Mutating an antibody Fv against an HTH cro/C1-type protein

The target is a helix-turn-helix (HTH) cro/C1-type domain-containing protein from Oscillospiraceae, possibly just one domain of it.

Target sequence: MKKEIRIPAYKRIWCKIRYYQQLNDITNETLAKYLNISVRTLSTYDKDAKNLTLGSIDGFLYNTGLSLEQLNTL

Its site is largely helical, running from K11 to L23 and taking in D46 and K47, with loop residues such as I7 and D25 alongside. The binder is an antibody Fv with a heavy chain (HC) and a light chain (LC).

Starting design: VH: QVQLQQSGAELMKPGASVKISCKATGYKIASGGMAWVKQRPGHGLEWIGEIQPKKGTTNYNEKFKGKATFTADTSSNTAYMQLSSLTSEDSAVYYCARKLTVTRGFLYWGQGTTLTVSS VL: DIQMTQTTSSLSASLGDRVTISCRASQDIGNYLNWYQQKPDGTVKLLIYYTNLLHSGVPSRFSGSGSGTDYSLTISNLEQEDIATYFCQQGLEYPFTFGGGTKLEIK

The predicted pose of the binder on its target:
Amino acid sequence: MKKEIRIPAYKRIWCKIRYYQQLNDITNETLAKYLNISVRTLSTYDKDAKNLTLGSIDGFLYNTGLSLEQLNTL
Amino acid sequence: QVQLQQSGAELMKPGASVKISCKATGYKIASGGMAWVKQRPGHGLEWIGEIQPKKGTTNYNEKFKGKATFTADTSSNTAYMQLSSLTSEDSAVYYCARKLTVTRGFLYWGQGTTLTVSS
Amino acid sequence: DIQMTQTTSSLSASLGDRVTISCRASQDIGNYLNWYQQKPDGTVKLLIYYTNLLHSGVPSRFSGSGSGTDYSLTISNLEQEDIATYFCQQGLEYPFTFGGGTKLEIK
Repeated sequence: MKKEIRIPAYKRIWCKIRYYQQLNDITNETLAKYLNISVRTLSTYDKDAKNLTLGSIDGFLYNTGLSLEQLNTL
Repeated sequence: QVQLQQSGAELMKPGASVKISCKATGYKIASGGMAWVKQRPGHGLEWIGEIQPKKGTTNYNEKFKGKATFTADTSSNTAYMQLSSLTSEDSAVYYCARKLTVTRGFLYWGQGTTLTVSS
Repeated sequence: DIQMTQTTSSLSASLGDRVTISCRASQDIGNYLNWYQQKPDGTVKLLIYYTNLLHSGVPSRFSGSGSGTDYSLTISNLEQEDIATYFCQQGLEYPFTFGGGTKLEIK
């Protein structure tokens, strides 16, 4: 059983959002628009995504057409 | 589908230079970083470095500074690595690979280019 | 530089077995650990990124685990196509480094 560090949920989600972006050739400008954040905030979340909001995630899902379940199974 | 098609095998003499190409199809190389990896028996896999084709910025593993030079041509969607002053230690298979943005892994790999340097 | 160690260089198992391949980092790499499969023909593909996130199209019998300095790739229900060499790689800091590889053979 794992007993020290787990991957935080926000890091897992951020990794999957960036992975999806790369699979679908989405520009940083478009991704930032989907998330309703600045392009600079993408770089911030690459380092530490703890402030990624459910509102930003909802915007991403709305604009991509993914369900929350689909994002989680990426 | 994404493919990274590398140039063919090279047979070179010591002291020469060689340029290996990596042509991408299915995505634009300007969208992210391209890495180069060396594979020799007994030495495993070594990250040589990477280029960000849009900006032209490079980051080299210190072991390969002066040996490898990266360029990219976004109009032909092709990345290049030049190896100079070849020695037998440069004999290896070389891969190009598209980087993952956050986790800095290697998402798609080229088929590899075998370089043989012999006297 | 962060050294990545795969102490098992070669591993032999039977079809249907479950195997675990270990990878150790010389320092905490914060789950920035990726796994690759290299087939005998030299073809390399990503299996798992960021410790346990499965790359698209990779069968679910592949899984990753670990944290800190100790990481594992588990392959359940081995199939003939799993004959390959498996490499771990840390993505925390430059220069990125790989384990020495674990060659998997099936009897």

Binder residues carry an HC or LC label, and unlabelled residues are the target's. Numbering runs sequentially along each chain and follows no antibody scheme. Each candidate adds one mutation to the parent, the best design so far, and is compared with it. Every structure and binding outcome here is computed, not measured.

Q: What is the predicted binding consequence of HC V102R?

A: Decline, and a large one. In the parent, HC V102 in CDR-H3 rests against R18 and D46. With arginine, no reliable bound structure emerges. A long cation beside R18 may bring crowding and repulsion that outweigh any attraction to D46. The starting design remains the parent.

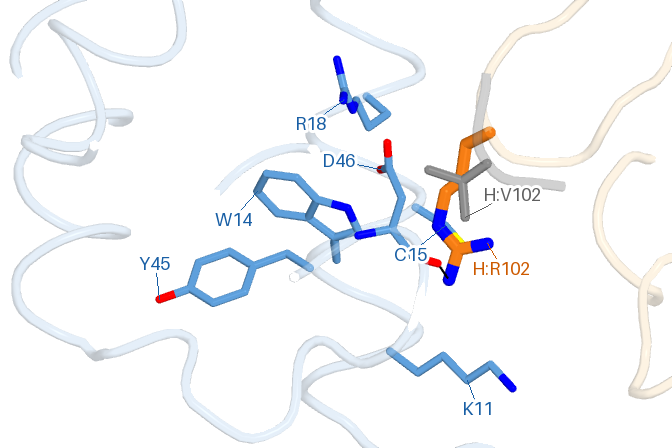
HC V102R near K11, C15, R18 and D46, with the old side chain gray, the new one orange and target residues blue. Dashes in these pictures mark polar contacts in a single prediction; the text goes by what most predictions agree on, which may be fewer bonds.

Q: I'm tempted to drop LC N52I from the panel. Would I miss a better predicted binder?

A: Yes, keep it; modelled binding improves. The CDR-L2 asparagine only grazes I7, whereas isoleucine settles against both I7 and R12. Elsewhere, HC L107 gains contact with L23. A branched hydrocarbon probably suits I7 and the aliphatic stem of R12 better than a polar amide does. This candidate becomes the parent.

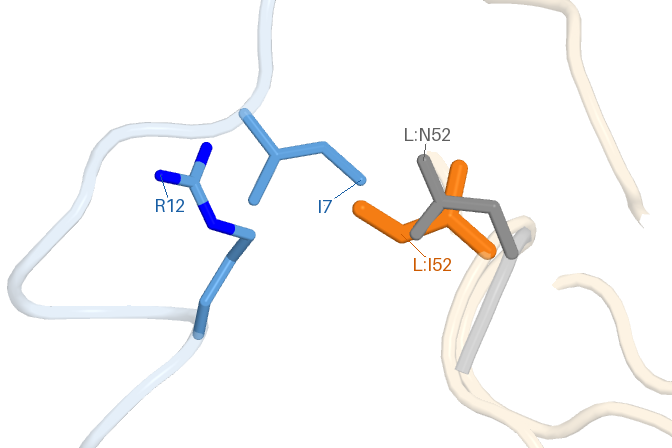
LC N52I beside I7 and R12.

Q: Does LC S56T represent an improvement in predicted binding?

A: No, it is neither better nor worse. This CDR-L2 position hydrogen-bonds to Y19 through its backbone with either side chain. Threonine, larger by a methyl group, also reaches L23, but HC L107 loses its own contact there. The exchange may simply cancel out, and the parent stands.

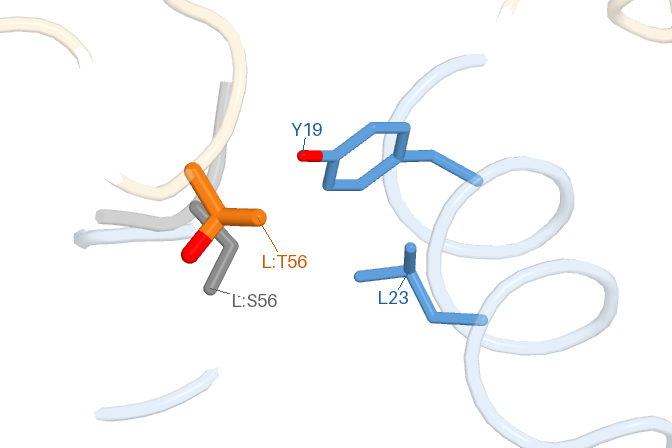
LC S56T with Y19 and L23.

Q: I am working through a panel and would appreciate your view: is HC V102L expected to make the binder stick better?

A: No, predicted binding stays roughly where it was. Leucine retains the valine's contacts with R18 and D46 and extends to C15, while HC S31 picks up a hydrogen bond to D25. The position seems to accept a somewhat larger nonpolar residue without rewarding it. Valine stays.

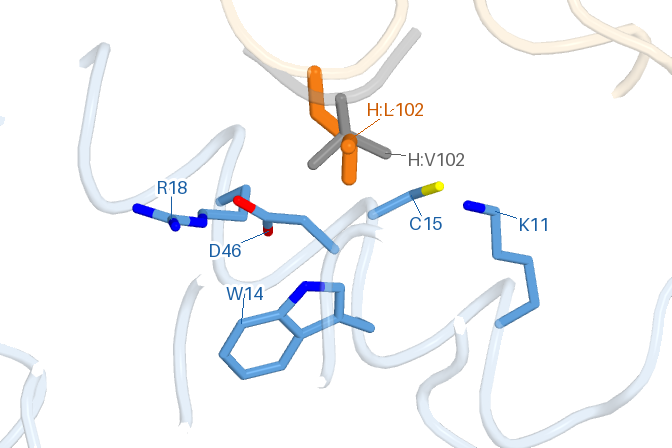
HC V102L among C15, R18 and D46.

Q: What verdict describes the modelled effect of LC Y49D on binding?

A: Decline. LC Y49, a framework residue just before CDR-L2, lies against Y19, but aspartate makes no lasting contact with the target. Its neighbors shift too: LC Y50 loses C15, and LC L53 replaces LC I52 against R12. HC L107 moves from L23 to Y19, and HC V102 gains C15. A short, charged side chain is probably a poor substitute for a ring facing another ring. The mutation is discarded.

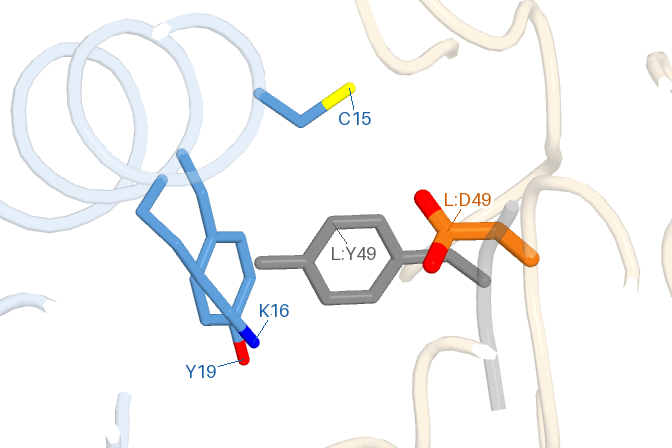
LC Y49D near C15, K16 and Y19.

Q: If I drop HC L107N, do the predictions say I lose a better binder?

A: No, drop it; predicted binding falls sharply. HC L107 in CDR-H3 leans on L23 in the parent, and the asparagine candidate cannot be placed on the target with confidence. The amide removes a hydrophobic pairing and might also unsettle the loop, though the contacts cannot confirm that. Leucine is retained.

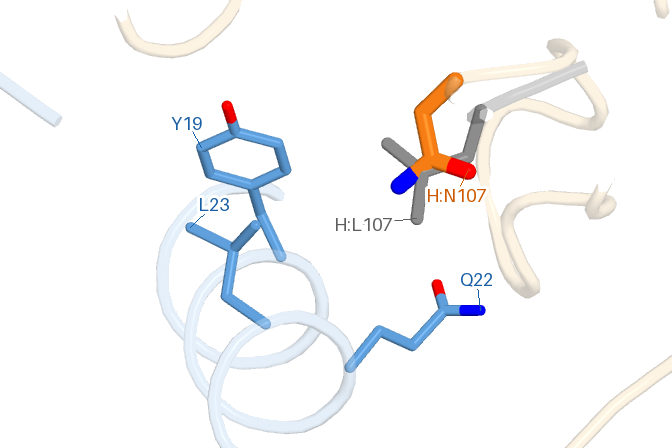
HC L107N with Y19, Q22 and L23.

Q: Is LC Y50K a computed improvement in binding?

A: No, it is a severe regression. LC Y50 in CDR-L2 spreads across I7, K11 and C15, and lysine there leaves the binding pose uncertain. It would put a positive charge beside K11, on a patch that otherwise offers nonpolar surface. The parent is unchanged.

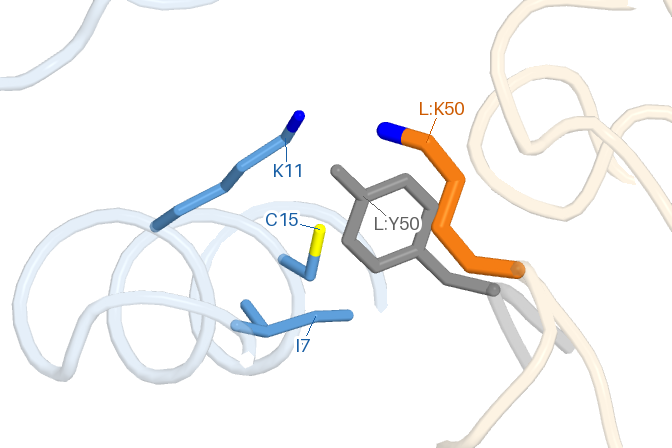
LC Y50K facing I7, K11 and C15.

Q: What is your view of LC Y50R: should the binder be expected to hold on better?

A: No, predicted binding is far worse. Again, no dependable complex replaces the one in which tyrosine covers I7, K11 and C15. Arginine has a flat end group, as tyrosine does, but its charge presumably poses the same problem as lysine's. It is not carried forward.

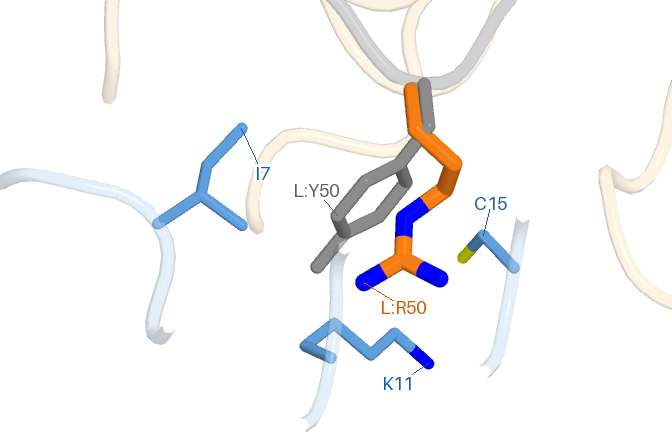
LC Y50R overlaid on the parent's pose, with I7, K11 and C15.

Q: Sum up the predicted binding consequence of LC Y50D.

A: Decline, by a wide margin. Aspartate does form a salt bridge with K11 and still touches C15, but it gives up I7. K11 also trades its hydrogen bond with LC Y32 for one with the LC G30 backbone, and HC V102 shifts from D46 to C15. Since both signs of charge fare badly, the likely need here is nonpolar coverage, which a salt bridge does not replace. The parent stays.

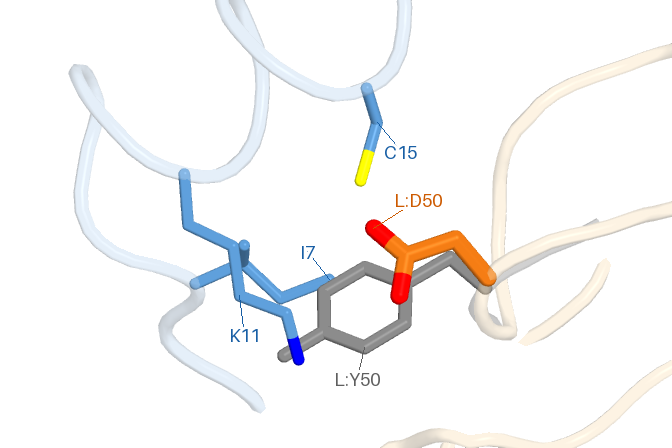
LC Y50D beside I7, K11 and C15.

Q: I'm inclined to leave out HC R98G. Would that cost me a better predicted binder?

A: No, its modelled binding is about the same. HC R98, at the base of CDR-H3, lies against Q22 and hydrogen-bonds to its backbone. Glycine does neither. However, HC K28 gains a salt bridge with D25, which may compensate, and HC V102 moves from D46 to C15. The arginine looks dispensable, but with nothing gained it stays.

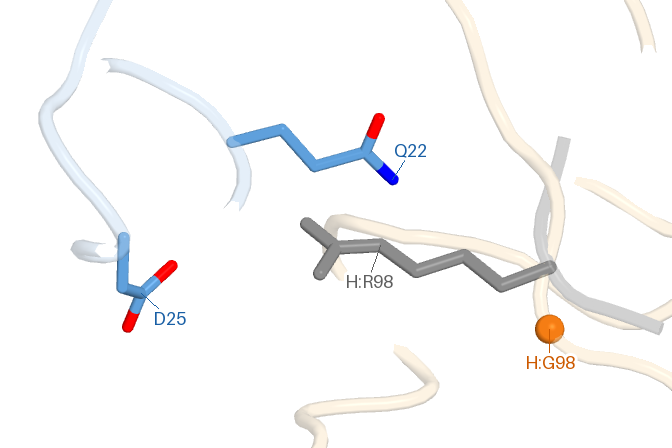
HC R98G near Q22 and D25.

Q: Does HC T101I improve on the parent's predicted binding?

A: Yes, it is an improvement. The CDR-H3 threonine touches R18 and hydrogen-bonds to Q22 through both backbone and side chain. Isoleucine keeps the R18 contact and the backbone bond, and replaces the side-chain bond with packing against Q22. Arginine and glutamine both have carbon stems, and covering them appears to be worth more than the hydroxyl. This candidate is the new parent.

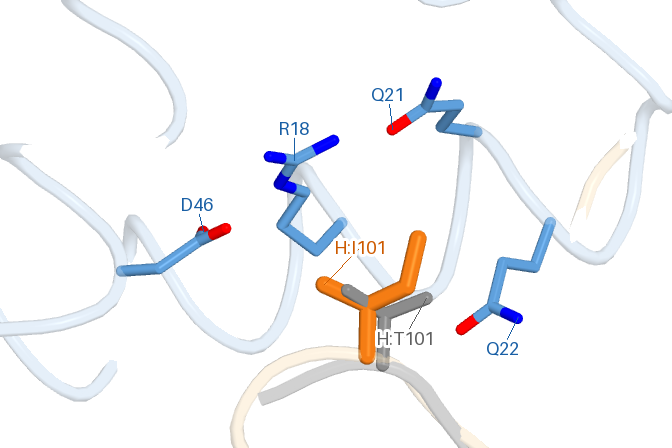
HC T101I with R18, Q21, Q22 and D46.

Q: Next on my panel is LC Y32L. Is it predicted to make the binder stick better?

A: No, modelled binding hardly moves. The CDR-L1 tyrosine hydrogen-bonds to K11, while leucine has no consistent target contact. Around C15, HC T103 drops away and HC V102, LC Y49 and LC L53 come into contact. Either the hydrogen bond is worth little or this repacking offsets its loss. The parent keeps its tyrosine.

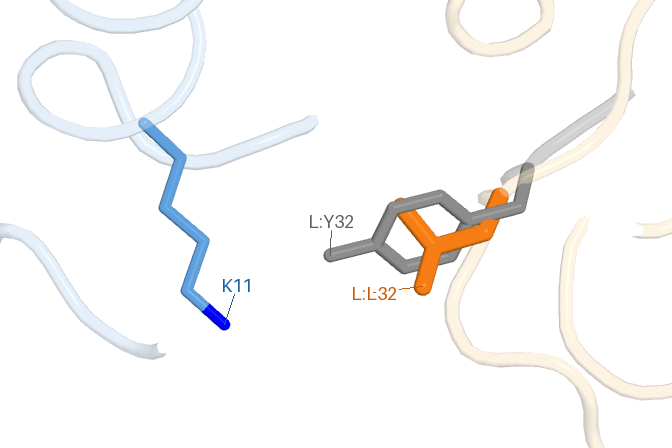
LC Y32L and K11.

Q: What change in binding is expected from LC Y49H?

A: None. Histidine rests against Y19 as the tyrosine does, and LC L53 gains contact with C15. Unlike aspartate, histidine preserves a flat aromatic ring, which may be what this framework position needs. A tie leaves the parent in place.

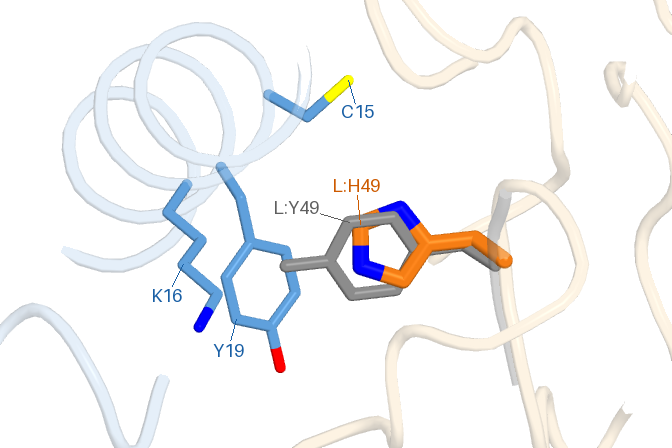
LC Y49H near C15, K16 and Y19.

Q: Suppose I cut LC N31D from the panel. Am I passing up better predicted binding?

A: No, let it go; computed binding declines. Asparagine and aspartate at this CDR-L1 position both touch I7, so the contacts do not explain the difference. One possibility is the cost of shielding a charge from water next to a hydrophobic residue. Asparagine stays.

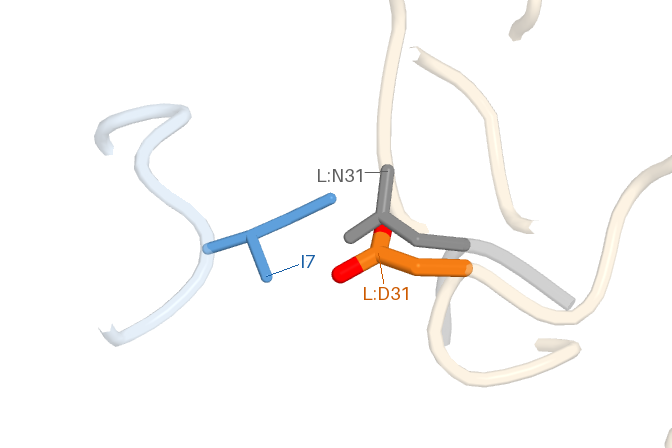
LC N31D beside I7.

Q: Does HC I101G count as an improvement in modelled binding?

A: No, it is a regression. Glycine maintains the backbone hydrogen bond to Q22 but loses the isoleucine's packing on R18 and Q22. HC V102 shifts from D46 to C15, and HC T103 leaves C15. A new salt bridge from HC R98 to D25 and contact between HC L107 and Q22 do not make up the loss. Together with the threonine comparison, this suggests that nonpolar bulk matters here, though glycine may also loosen the loop. Isoleucine is kept.

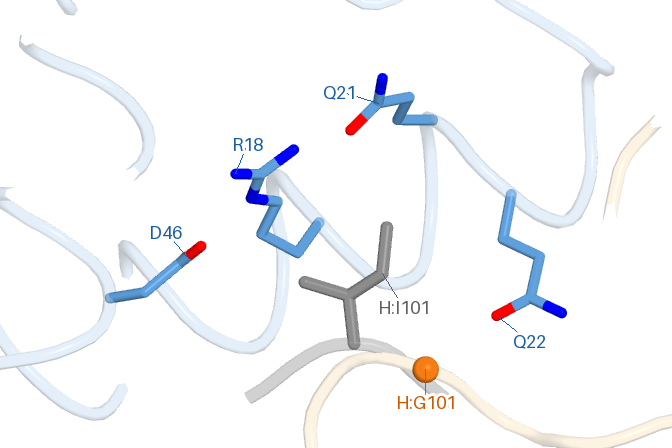
HC I101G with R18, Q21, Q22 and D46.

Q: I would value your opinion on LC Y50L: is it expected to strengthen binding?

A: Yes, predicted binding improves. Leucine holds the tyrosine's contacts with I7, K11 and C15 and adds R12. HC V102 and LC Y49 now meet C15, and HC L107 meets Q22, although HC T103 leaves C15 and LC Y32 loses its hydrogen bond to K11. Read alongside the charged substitutions, this suggests that the position needs an uncharged, hydrophobic side chain but not a ring. This candidate takes over as the parent.

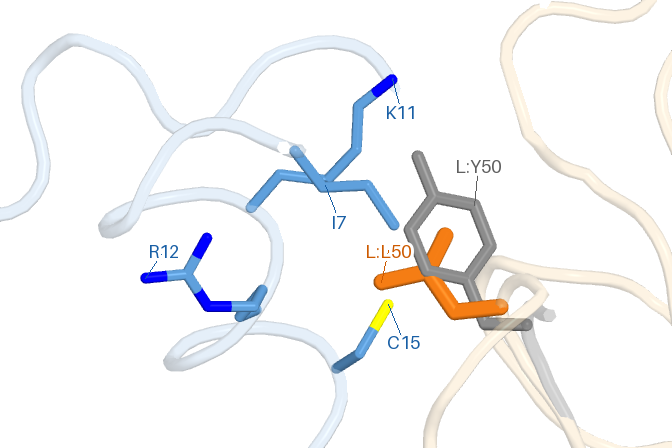
LC Y50L among I7, K11, R12 and C15.

Q: Give a verdict on the predicted binding consequence of LC Y49L.

A: Decline, and a steep one. In this parent, LC Y49 touches both C15 and Y19, whereas leucine reaches only Y19. HC L100 also replaces HC L107 against Q22. These modest shifts do not fully account for so large a drop. With histidine tolerated and aspartate and leucine not, ring shape seems to count for more than hydrophobicity, although each is tested in a different parent. Tyrosine stays.

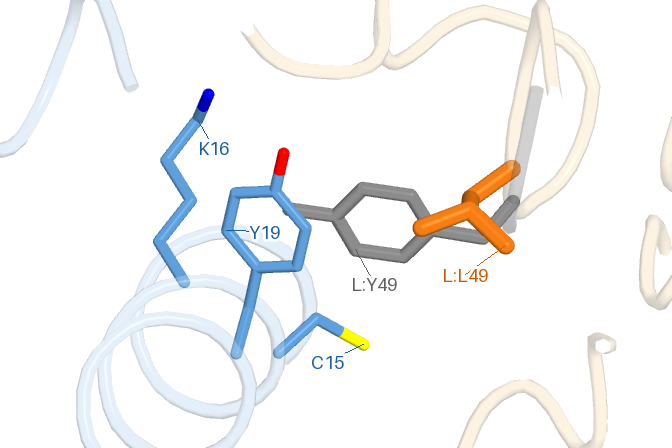
LC Y49L near C15, K16 and Y19.

The best design overall carries HC T101I, LC Y50L and LC N52I. It is predicted to bind far better than the starting design, and its interface is modelled with confidence.

Final design: VH: QVQLQQSGAELMKPGASVKISCKATGYKIASGGMAWVKQRPGHGLEWIGEIQPKKGTTNYNEKFKGKATFTADTSSNTAYMQLSSLTSEDSAVYYCARKLIVTRGFLYWGQGTTLTVSS VL: DIQMTQTTSSLSASLGDRVTISCRASQDIGNYLNWYQQKPDGTVKLLIYLTILLHSGVPSRFSGSGSGTDYSLTISNLEQEDIATYFCQQGLEYPFTFGGGTKLEIK

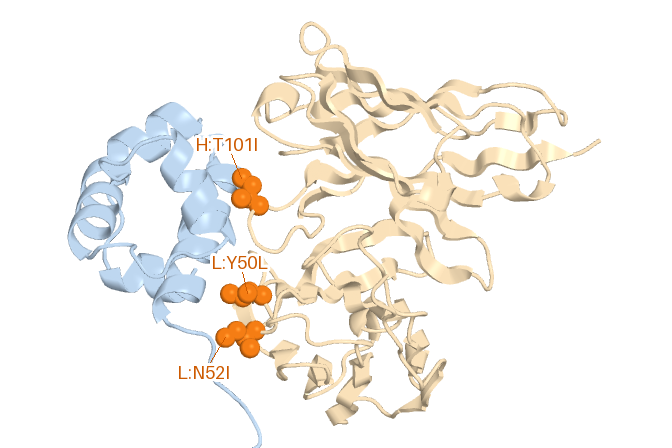
The whole final complex, with the target pale blue, the binder pale orange and the side chains that differ from the start as orange spheres.

Against this target, the predictions favor nonpolar packing, even where the target's residues are charged or polar. CDR-L2 does best with leucine at LC 50 across I7, K11, R12 and C15, and isoleucine at LC 52 against I7. In CDR-H3, they favor isoleucine at HC 101 over R18 and Q22, valine or leucine at HC 102, and leucine at HC 107 near Q22 and L23. LC 49 appears to need an aromatic ring facing Y19. Hydrogen bonds from the HC 99 and HC 101 backbones to Q22, and from LC H55 and the LC 56 backbone to Y19, persist in the final model, while the side chains of HC R98 and LC Y32 each look replaceable.

The predictions disfavor charge of either sign at LC 50, arginine at HC 102, aspartate at LC 31, and aspartate or leucine at LC 49. They also argue against giving up hydrophobic side chains, as with glycine at HC 101 or asparagine at HC 107.